# Designing a minibinder for a bacterial pleckstrin homology domain

The surface this binder covers combines exposed hydrophobic loops with strands bearing acidic and polar side chains. It belongs to a bacterial pleckstrin homology domain-containing protein from Bacillaceae, and the 88-residue minibinder meets it mainly through helices 1, 3 and 4.

Target sequence: MGLFKSGDNKAKHREHAEEFLFEGEELKGTYGLMVDFVAFTSHRILFVDRSLMSKSRSVVVSIPYSKIEECAIEKTGMFSFSNNIEIATKSKTHELQFLKDSDVMEFYRELTERMCRG

Starting binder sequence: SAVVELLREPLEHNYRRLKRKYGRRFPASLERALAIFERFVRIVSAVLPLSPEEIGQYFVHFLRKAARRGILRPTDEHLRIFVDRIRD

In silico complex, binder last:
């Protein structure tokens, strides 16, 4: 597996994302979130949403690019602690909280490109 | 505590912003949110060497997740589970 064009691409995130890929699906990159990660593939985004209620409960969310209605980057003032991307689907809006030093604009551009180019 | 006083202003800013967004699913007052923050600081500082800024960032993230799940009065167990997630 070579270097991806985007993402921080930590090995543990890549290895974890690879477990969920189907035959013919390609991983395109990963970004670390404050407690988890998000992955781009040839077909969808993947991320883990771990429960506050149980140590053993987690959810792996898959959203095909064609099912994303809106992608919003939240910009706030100088007292902001937040690097937040909102991903809206018909059923709900997902919030991804990035690490302070993450390139949120790079993520936004790549996701919107994939949403637009199909 | 010293961390609470250092972060009061940015926490107040974030409290006001998030209270507008989540309404009744968010603590009724800044004082209630700060009480939860005090508990969070104690729990996280016991196990992780985070800077005050990092503690503030994770706390705001925790409150957003709690609000989205309808957890108005998070318990110490909710806080400990979240801190364990940070360690991973």
């Amino acid at each position: 597996m070579g270097l991806f064009k985007s993402g921080d691409n930590k090995a543990k995130h890549r290895e974890h994302a690879e477990e969920f890929l189907f035959e013919g699906e390609e991983l395109k990159g990963t970004y670390g979130l404050m407690v988890d990660f998000v992955a781009f593939t040839s077909h969808r985004i993947l991320f883990v949403d771990r429960s506050l209620m149980s140590k053993s409960r987690s959810v792996v969310v898959s959203i095909p690019y064609s099912k994303i209605e809106e992608c919003a980057i939240e910009k706030t003032g100088m007292f902001s602690f937040s690097n937040n991307i909102e991903i809206a689907t018909k059923s709900k809006t997902h919030e991804l909280q990035f690490l302070k030093d993450s390139d949120v604009m790079e993520f936004y551009r790549e996701l919107t490109e994939r949403m637009c180019r199909g | 505590s010293a961390v609470v006083e250092l972060l009061r202003e940015p926490l107040e800013h974030n409290y006001r912003r998030l209270k507008r967004k989540y309404g009744r699913r968010f603590p009724a007052s800044l004082e209630r949110a700060l009480a939860i923050f005090e508990r969070f600081v104690r729990i996280v500082s016991a196990v992780l060497p985070l800077s005050p800024e990092e503690i503030g960032q994770y706390f705001v993230h925790f409150l957003r997740k709690a609000a989205r799940r309808g957890i108005l009065r998070p318990t110490d167990e909710h806080l400990r589970i979240f801190v364990d997630r940070i360690r991973d």

Every structure and binding outcome here is computed rather than measured. Each variant is built from and compared with the baseline, the best design so far. Substitutions are always in the binder, and target residues are identified as such.

## Helix 4 and the flanking contacts

What does R85M do in helix 4, where the arginine lies against target V35 and R50 and hydrogen-bonds to the backbone of target S51 and S54?

Predicted affinity increases, and R85M enters the baseline. Methionine nestles against target V35, R50, S51 and L52, and its backbone hydrogen-bonds to that R50. It probably helps by fitting a partly hydrophobic site while removing a positive charge from beside another.

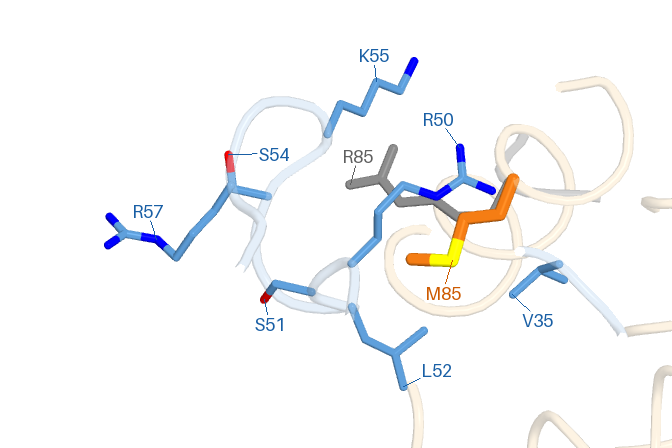
R85M near target V35, R50, S51 and L52, with the old side chain gray, the new one orange and target residues blue. Here and below, any dashes link polar atoms that lie close in one sampled model; the description keeps to bonds found in a majority of the models.

How does E9S/R17A/Y22H fare in helix 1, where E9 touches target F79, R17 forms a salt bridge with target E74, and Y22 hydrogen-bonds to target E95?

Predicted affinity is about the same, so the baseline stays. Serine only grazes target F79, and the other two new residues make no lasting contact. The three original interactions appear to contribute little on balance.

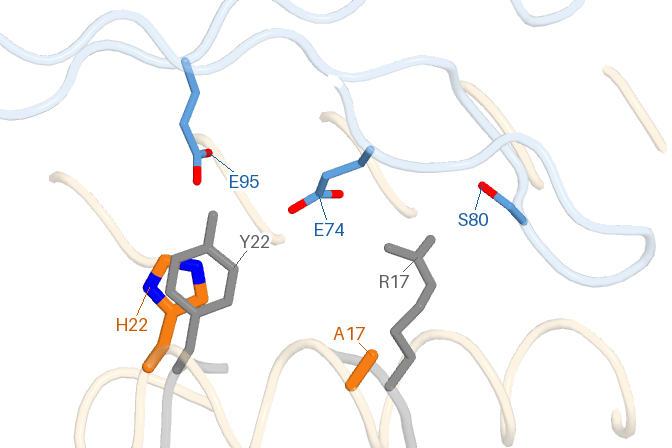
R17A and Y22H with target E74, S80 and E95.

R64 in helix 3 forms salt bridges with target E74 and E95 and touches target N84 and Q97, while M85 sits by target V35 and R50. What follows from R64S/M85R?

The variant is predicted to bind more weakly. Serine scarcely reaches target Q97, and arginine again puts its charge beside target R50. That reversal could explain the decline alone, so the value of R64 remains open.

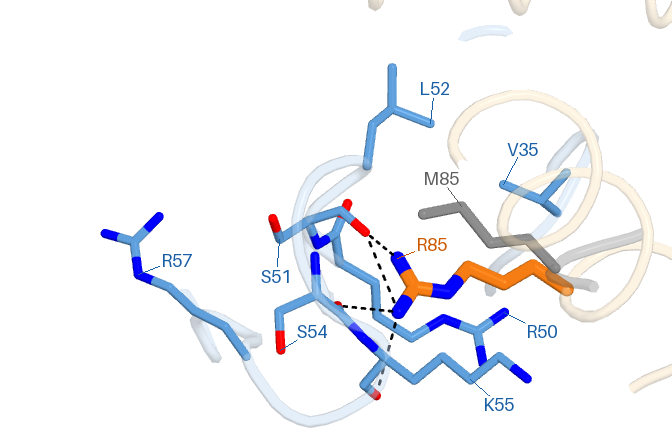
M85R with target V35, R50, S51, S54 and K55.

What if the same methionine changes along with N14, which hydrogen-bonds to the backbone of target F79, in N14E/M85R?

Predicted affinity decreases. Glutamate only brushes target F79 and S80, and binder E9 and H13 lose their hold on that phenylalanine. R85 makes several hydrogen bonds to the target backbone but still sits near target R50. Both charge repulsion and a looser helix 1 may contribute.

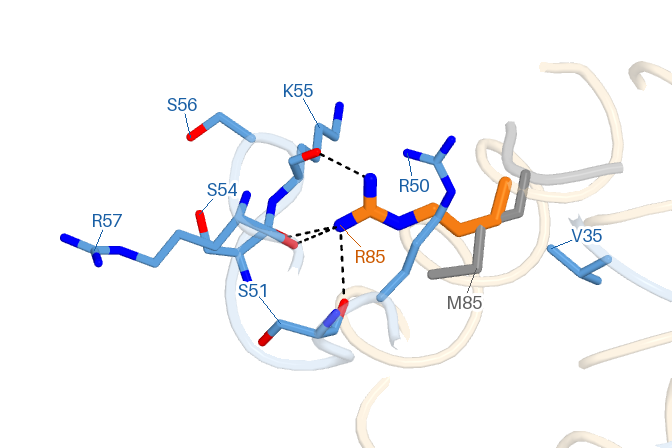
M85R with target R50, S51, S54, K55 and R57.

H61 touches target M34, V35 and Q97, D84 forms a salt bridge with target K55, and M85 rests by target R50. What does H61A/D84E/M85R change?

This variant is also predicted to bind more weakly. A61 still touches target M34 and hydrogen-bonds through its backbone to target Q97, while E84 finds no stable partner. With arginine back beside target R50, neither of the other substitutions can be singled out as harmful.

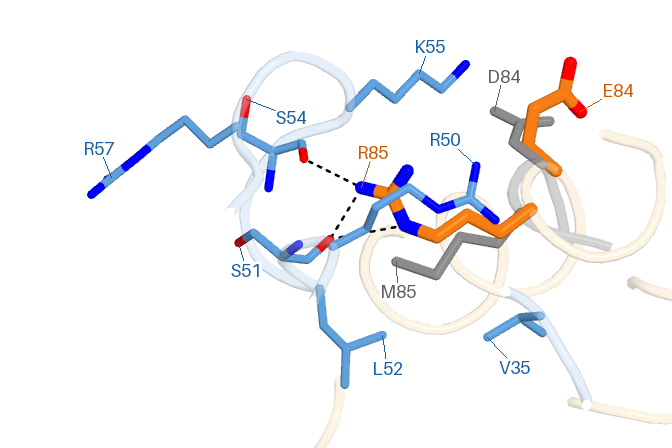
M85R and D84E with target V35, R50 and K55.

## Aromatic residues facing target M34 and F79

What happens with Y22F/Y58L, given that Y22 hydrogen-bonds to target E95, and Y58 lies on target M34 and V35 while hydrogen-bonding to the M34 backbone?

Predicted affinity decreases. Both hydrogen bonds disappear, leucine reaches only target M34, and binder H61 and F82 lose contact with target V35. Since an earlier variant gives up the Y22 hydrogen bond without evident cost, losing the ring at 58 is the likelier cause.

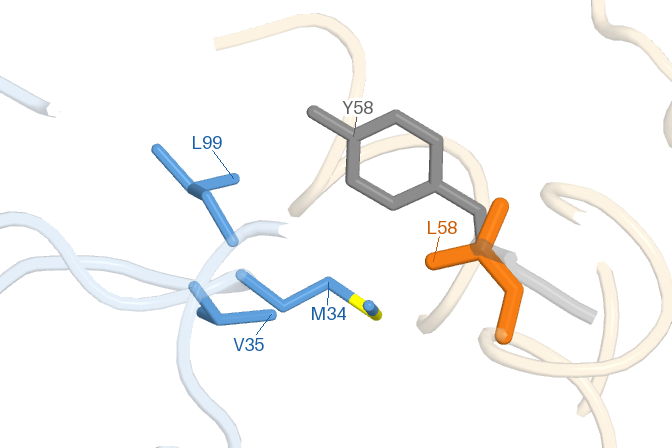
Y58L with target M34, V35 and L99.

H13 rests against target F79. Does H13Y make a difference?

Predicted affinity is essentially unchanged, and the baseline keeps histidine. Tyrosine meets the same target residue, suggesting that either ring serves and the hydroxyl adds little.

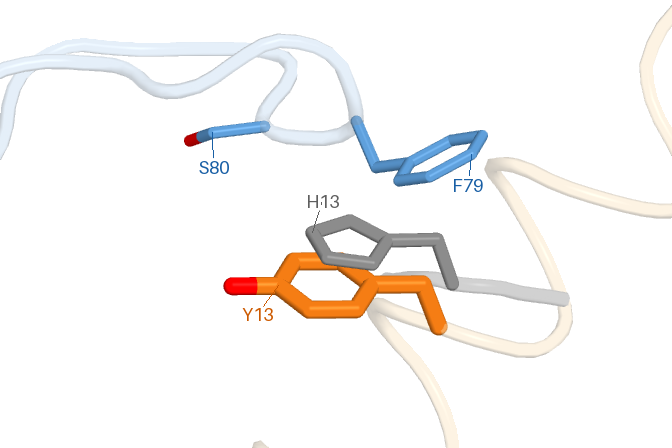
H13Y with target F79 and S80.

## Around target V35, R50 and L52

What comes of H61W/M85V, where histidine touches target M34, V35 and Q97, and methionine spans target V35, R50, S51 and L52?

The pair is predicted to bind more weakly than the baseline. Tryptophan keeps histidine's partners, but valine touches only target R50, and the salt bridges from binder D84 and D88 disappear. A short, branched side chain probably cannot span the site, though tryptophan's bulk may also matter.

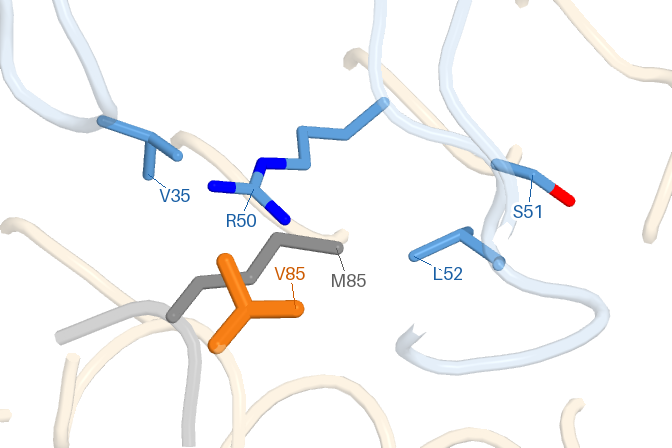
M85V with target V35, R50, S51 and L52.

H78 and M85 both lean on target L52. How does H78K/M85T compare?

Predicted affinity decreases sharply. Lysine touches target M53 instead, threonine retains only target R50, and binder I71 also parts from target L52. Uncovering this leucine is a plausible cause, with each substitution's share unknown.

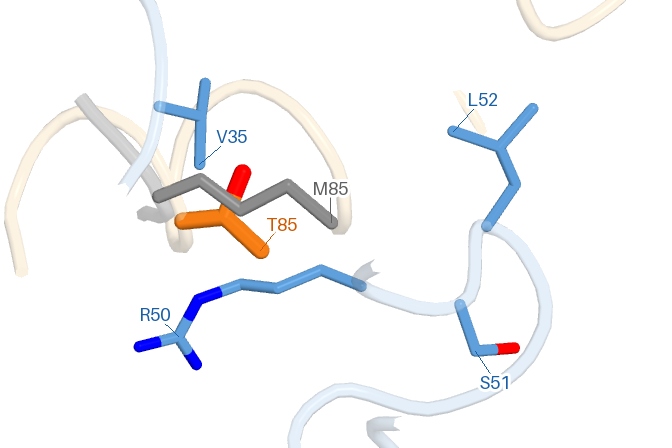
M85T with target V35, R50, S51 and L52.

What about G56W/F62V in helix 3, where glycine just skims target F81 and phenylalanine presses against target L52?

The variant is predicted to bind far more weakly. Valine still touches target L52, tryptophan finds no steady partner, and helix 1 loses contacts with target F79 and F81. Bulk at 56 may displace that helix, while valine may cover the leucine less well.

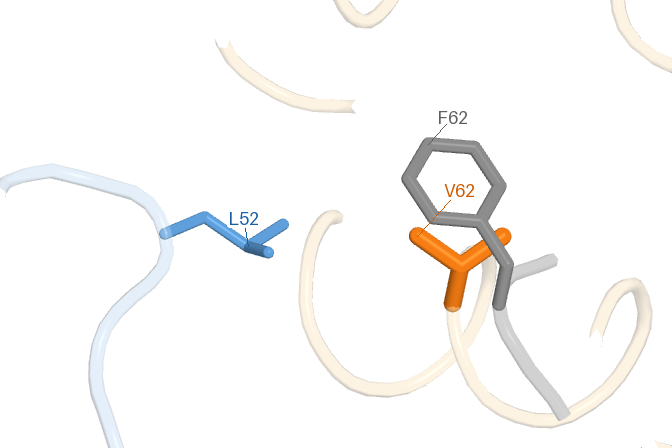
F62V with target L52.

R68 forms a salt bridge with target E95 and hydrogen-bonds to the backbone of target T93, while M85 lies across target V35, R50, S51 and L52. What is the effect of R68K/M85D?

Predicted affinity decreases. Lysine preserves both interactions, and aspartate gains a salt bridge with target R50 but gives up methionine's other partners. Hydrophobic coverage seems to be worth more here than a complementary charge.

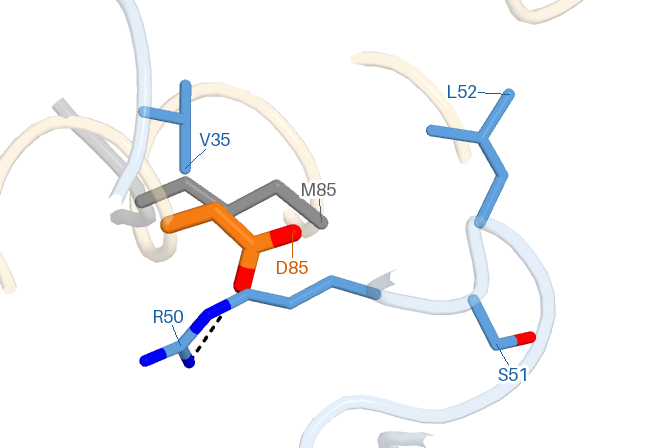
M85D with target V35, R50, S51 and L52.

I71, in a binder loop, touches target L52, and I86 hardly reaches target V35. Where does I71F/I86F lead?

The variant is predicted to bind more weakly, leaving R85M as the baseline's only substitution. F71 contacts target L52 and M53, and F86 contacts target M34 and V35, but binder Y58 and H61 lose touch with target V35. The added rings may crowd out existing packing.

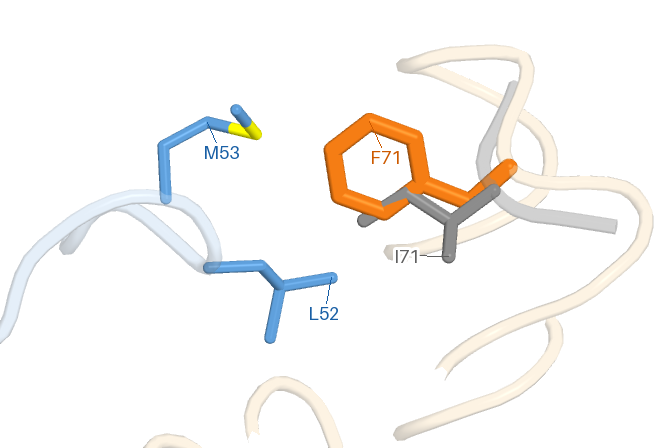
I71F with target L52 and M53.

## Helix 3 and the acidic strands

G56 skims target F81, H61 touches target M34, V35 and Q97, and R64 forms salt bridges with target E74 and E95. What results from G56A/H61A/R64E?

The variant is predicted to bind more tightly, and all three substitutions join R85M in the baseline. A56 settles against target F81, A61 keeps target M34, and E64 hydrogen-bonds to target N84 and Q97. The added methyl contact and hydrogen bonds may outweigh the lost salt bridges and the like charge of nearby target E95, but no substitution can be credited alone.

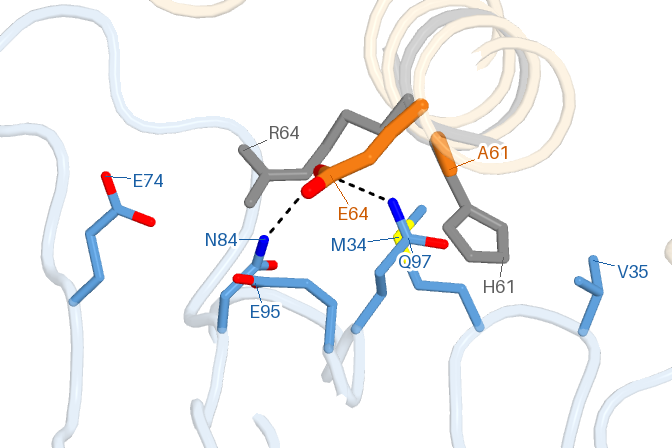
R64E and H61A with target M34, N84, E95 and Q97.

How does this baseline respond to Y58A/H78V, where tyrosine covers target M34 and V35 and histidine touches target L52?

Predicted affinity decreases steeply. Valine maintains contact with target L52, whereas alanine hardly reaches target M34. Together with the variant containing Y58L, this points to a need for a large ring at 58, although neither tests that position alone.

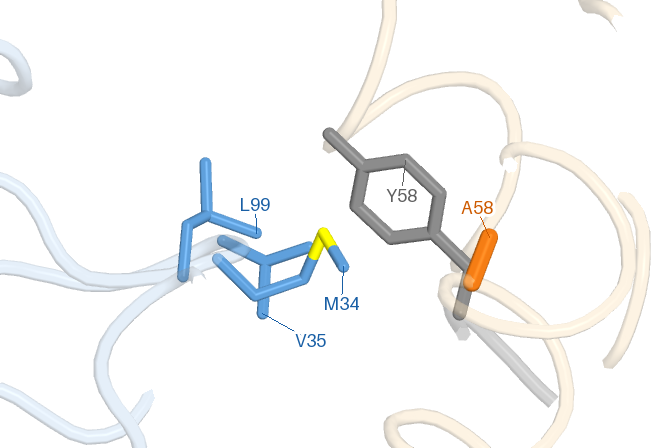
Y58A with target M34, V35 and L99.

K21 forms salt bridges with target E74, E86 and E95, A56 touches target F81, and A66 grazes target L52. What does K21E/A56K/A66S do?

It is predicted to bind more weakly and is set aside. E21 faces the like charge of target E95, K56 has no lasting contact, and S66 remains peripheral. Helix 1 also loses contacts with target F79 and F81. Charge reversal at 21 and extra length at 56 are both plausible causes.

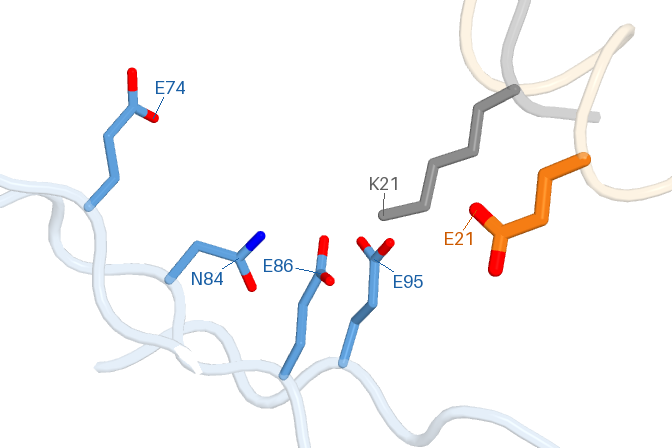
K21E with target E74, E86 and E95.

## The hydrophobic loops on either side

E9 touches target F79, while F82 lies against target V35 and L52. What happens with E9A/F82Y?

Predicted affinity increases, and both substitutions are carried forward. Alanine makes no steady contact, tyrosine keeps phenylalanine's partners, and binder R17 gains a hydrogen bond to target S82. These contacts do not clearly explain the gain.

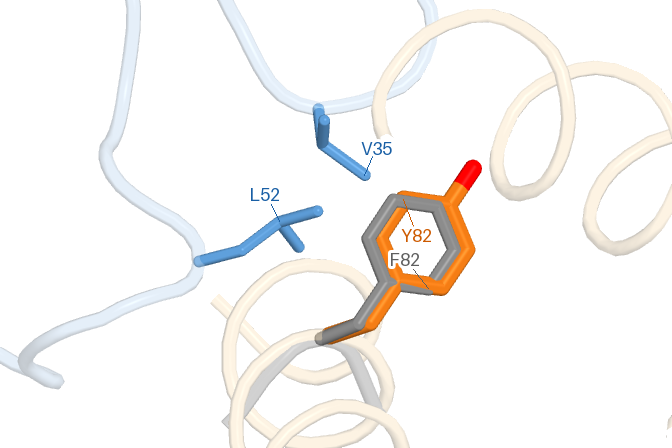
F82Y with target V35 and L52.

L7 has no stable target partner, while R17 forms a salt bridge with target E74, touches target T76 and hydrogen-bonds to target S82. How does L7M/R17H fare?

The variant is predicted to bind more tightly and becomes the baseline. Methionine reaches target F81, histidine hydrogen-bonds to target E74, and binder Q57 gains a hydrogen bond to the backbone of target L99. Fuller burial of target F81 is a reasonable explanation, though the two substitutions are not separated.

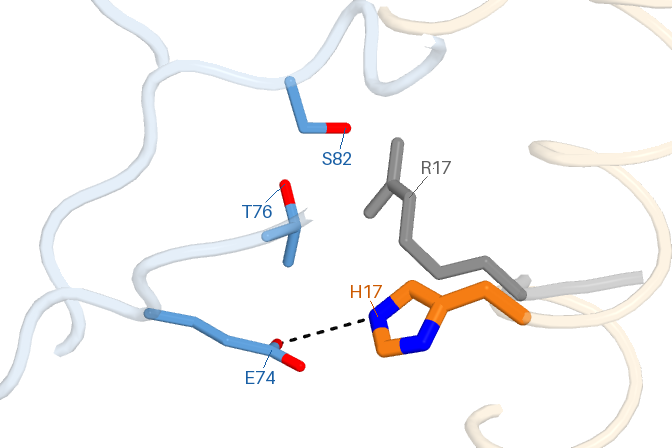
R17H with target E74, T76 and S82.

## The whole interface

The best design overall is L7M/E9A/R17H/G56A/H61A/R64E/F82Y/R85M. It is predicted to bind far more tightly than the starting binder, and its interface is modelled with confidence.

Final binder sequence: SAVVELMRAPLEHNYRHLKRKYGRRFPASLERALAIFERFVRIVSAVLPLSPEEIAQYFVAFLEKAARRGILRPTDEHLRIYVDMIRD

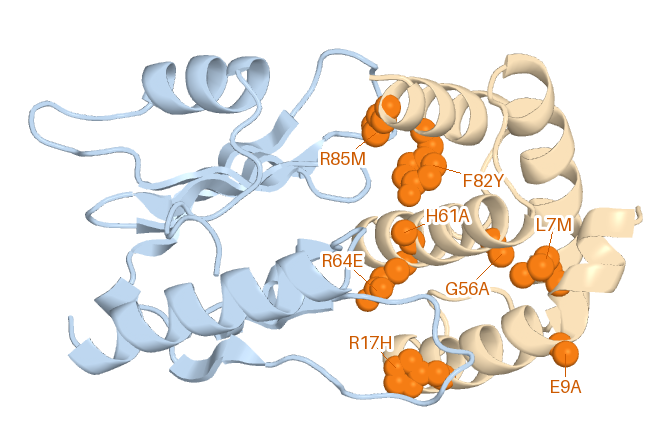
The final complex, with the target pale blue, the binder pale orange and side chains that differ from the start as orange spheres.

The predictions favor a binder that covers the target's hydrophobic loops. The clearest preference is for methionine at 85, long and uncharged, across target V35, R50 and L52. Other preferences are inferred mostly from combined substitutions: tyrosine at 58 over target M34, and F62, I71, H78 and Y82 around target L52. Target F81 is covered by M7 and a small alanine at 56, while target F79 takes a ring at 13 and a backbone hydrogen bond from N14.

Over the strands, the predictions favor lysine at 21 facing target E86 and E95, and accommodate glutamate at 64 hydrogen-bonding to target N84 and Q97, with alanine at 61. They disfavor variants with charged or short side chains at 85, smaller residues at 58 or 62, bulky ones at 56, an acid at 21, or phenylalanines at both 71 and 86. On this surface, an added salt bridge is not predicted to make up for lost hydrophobic coverage.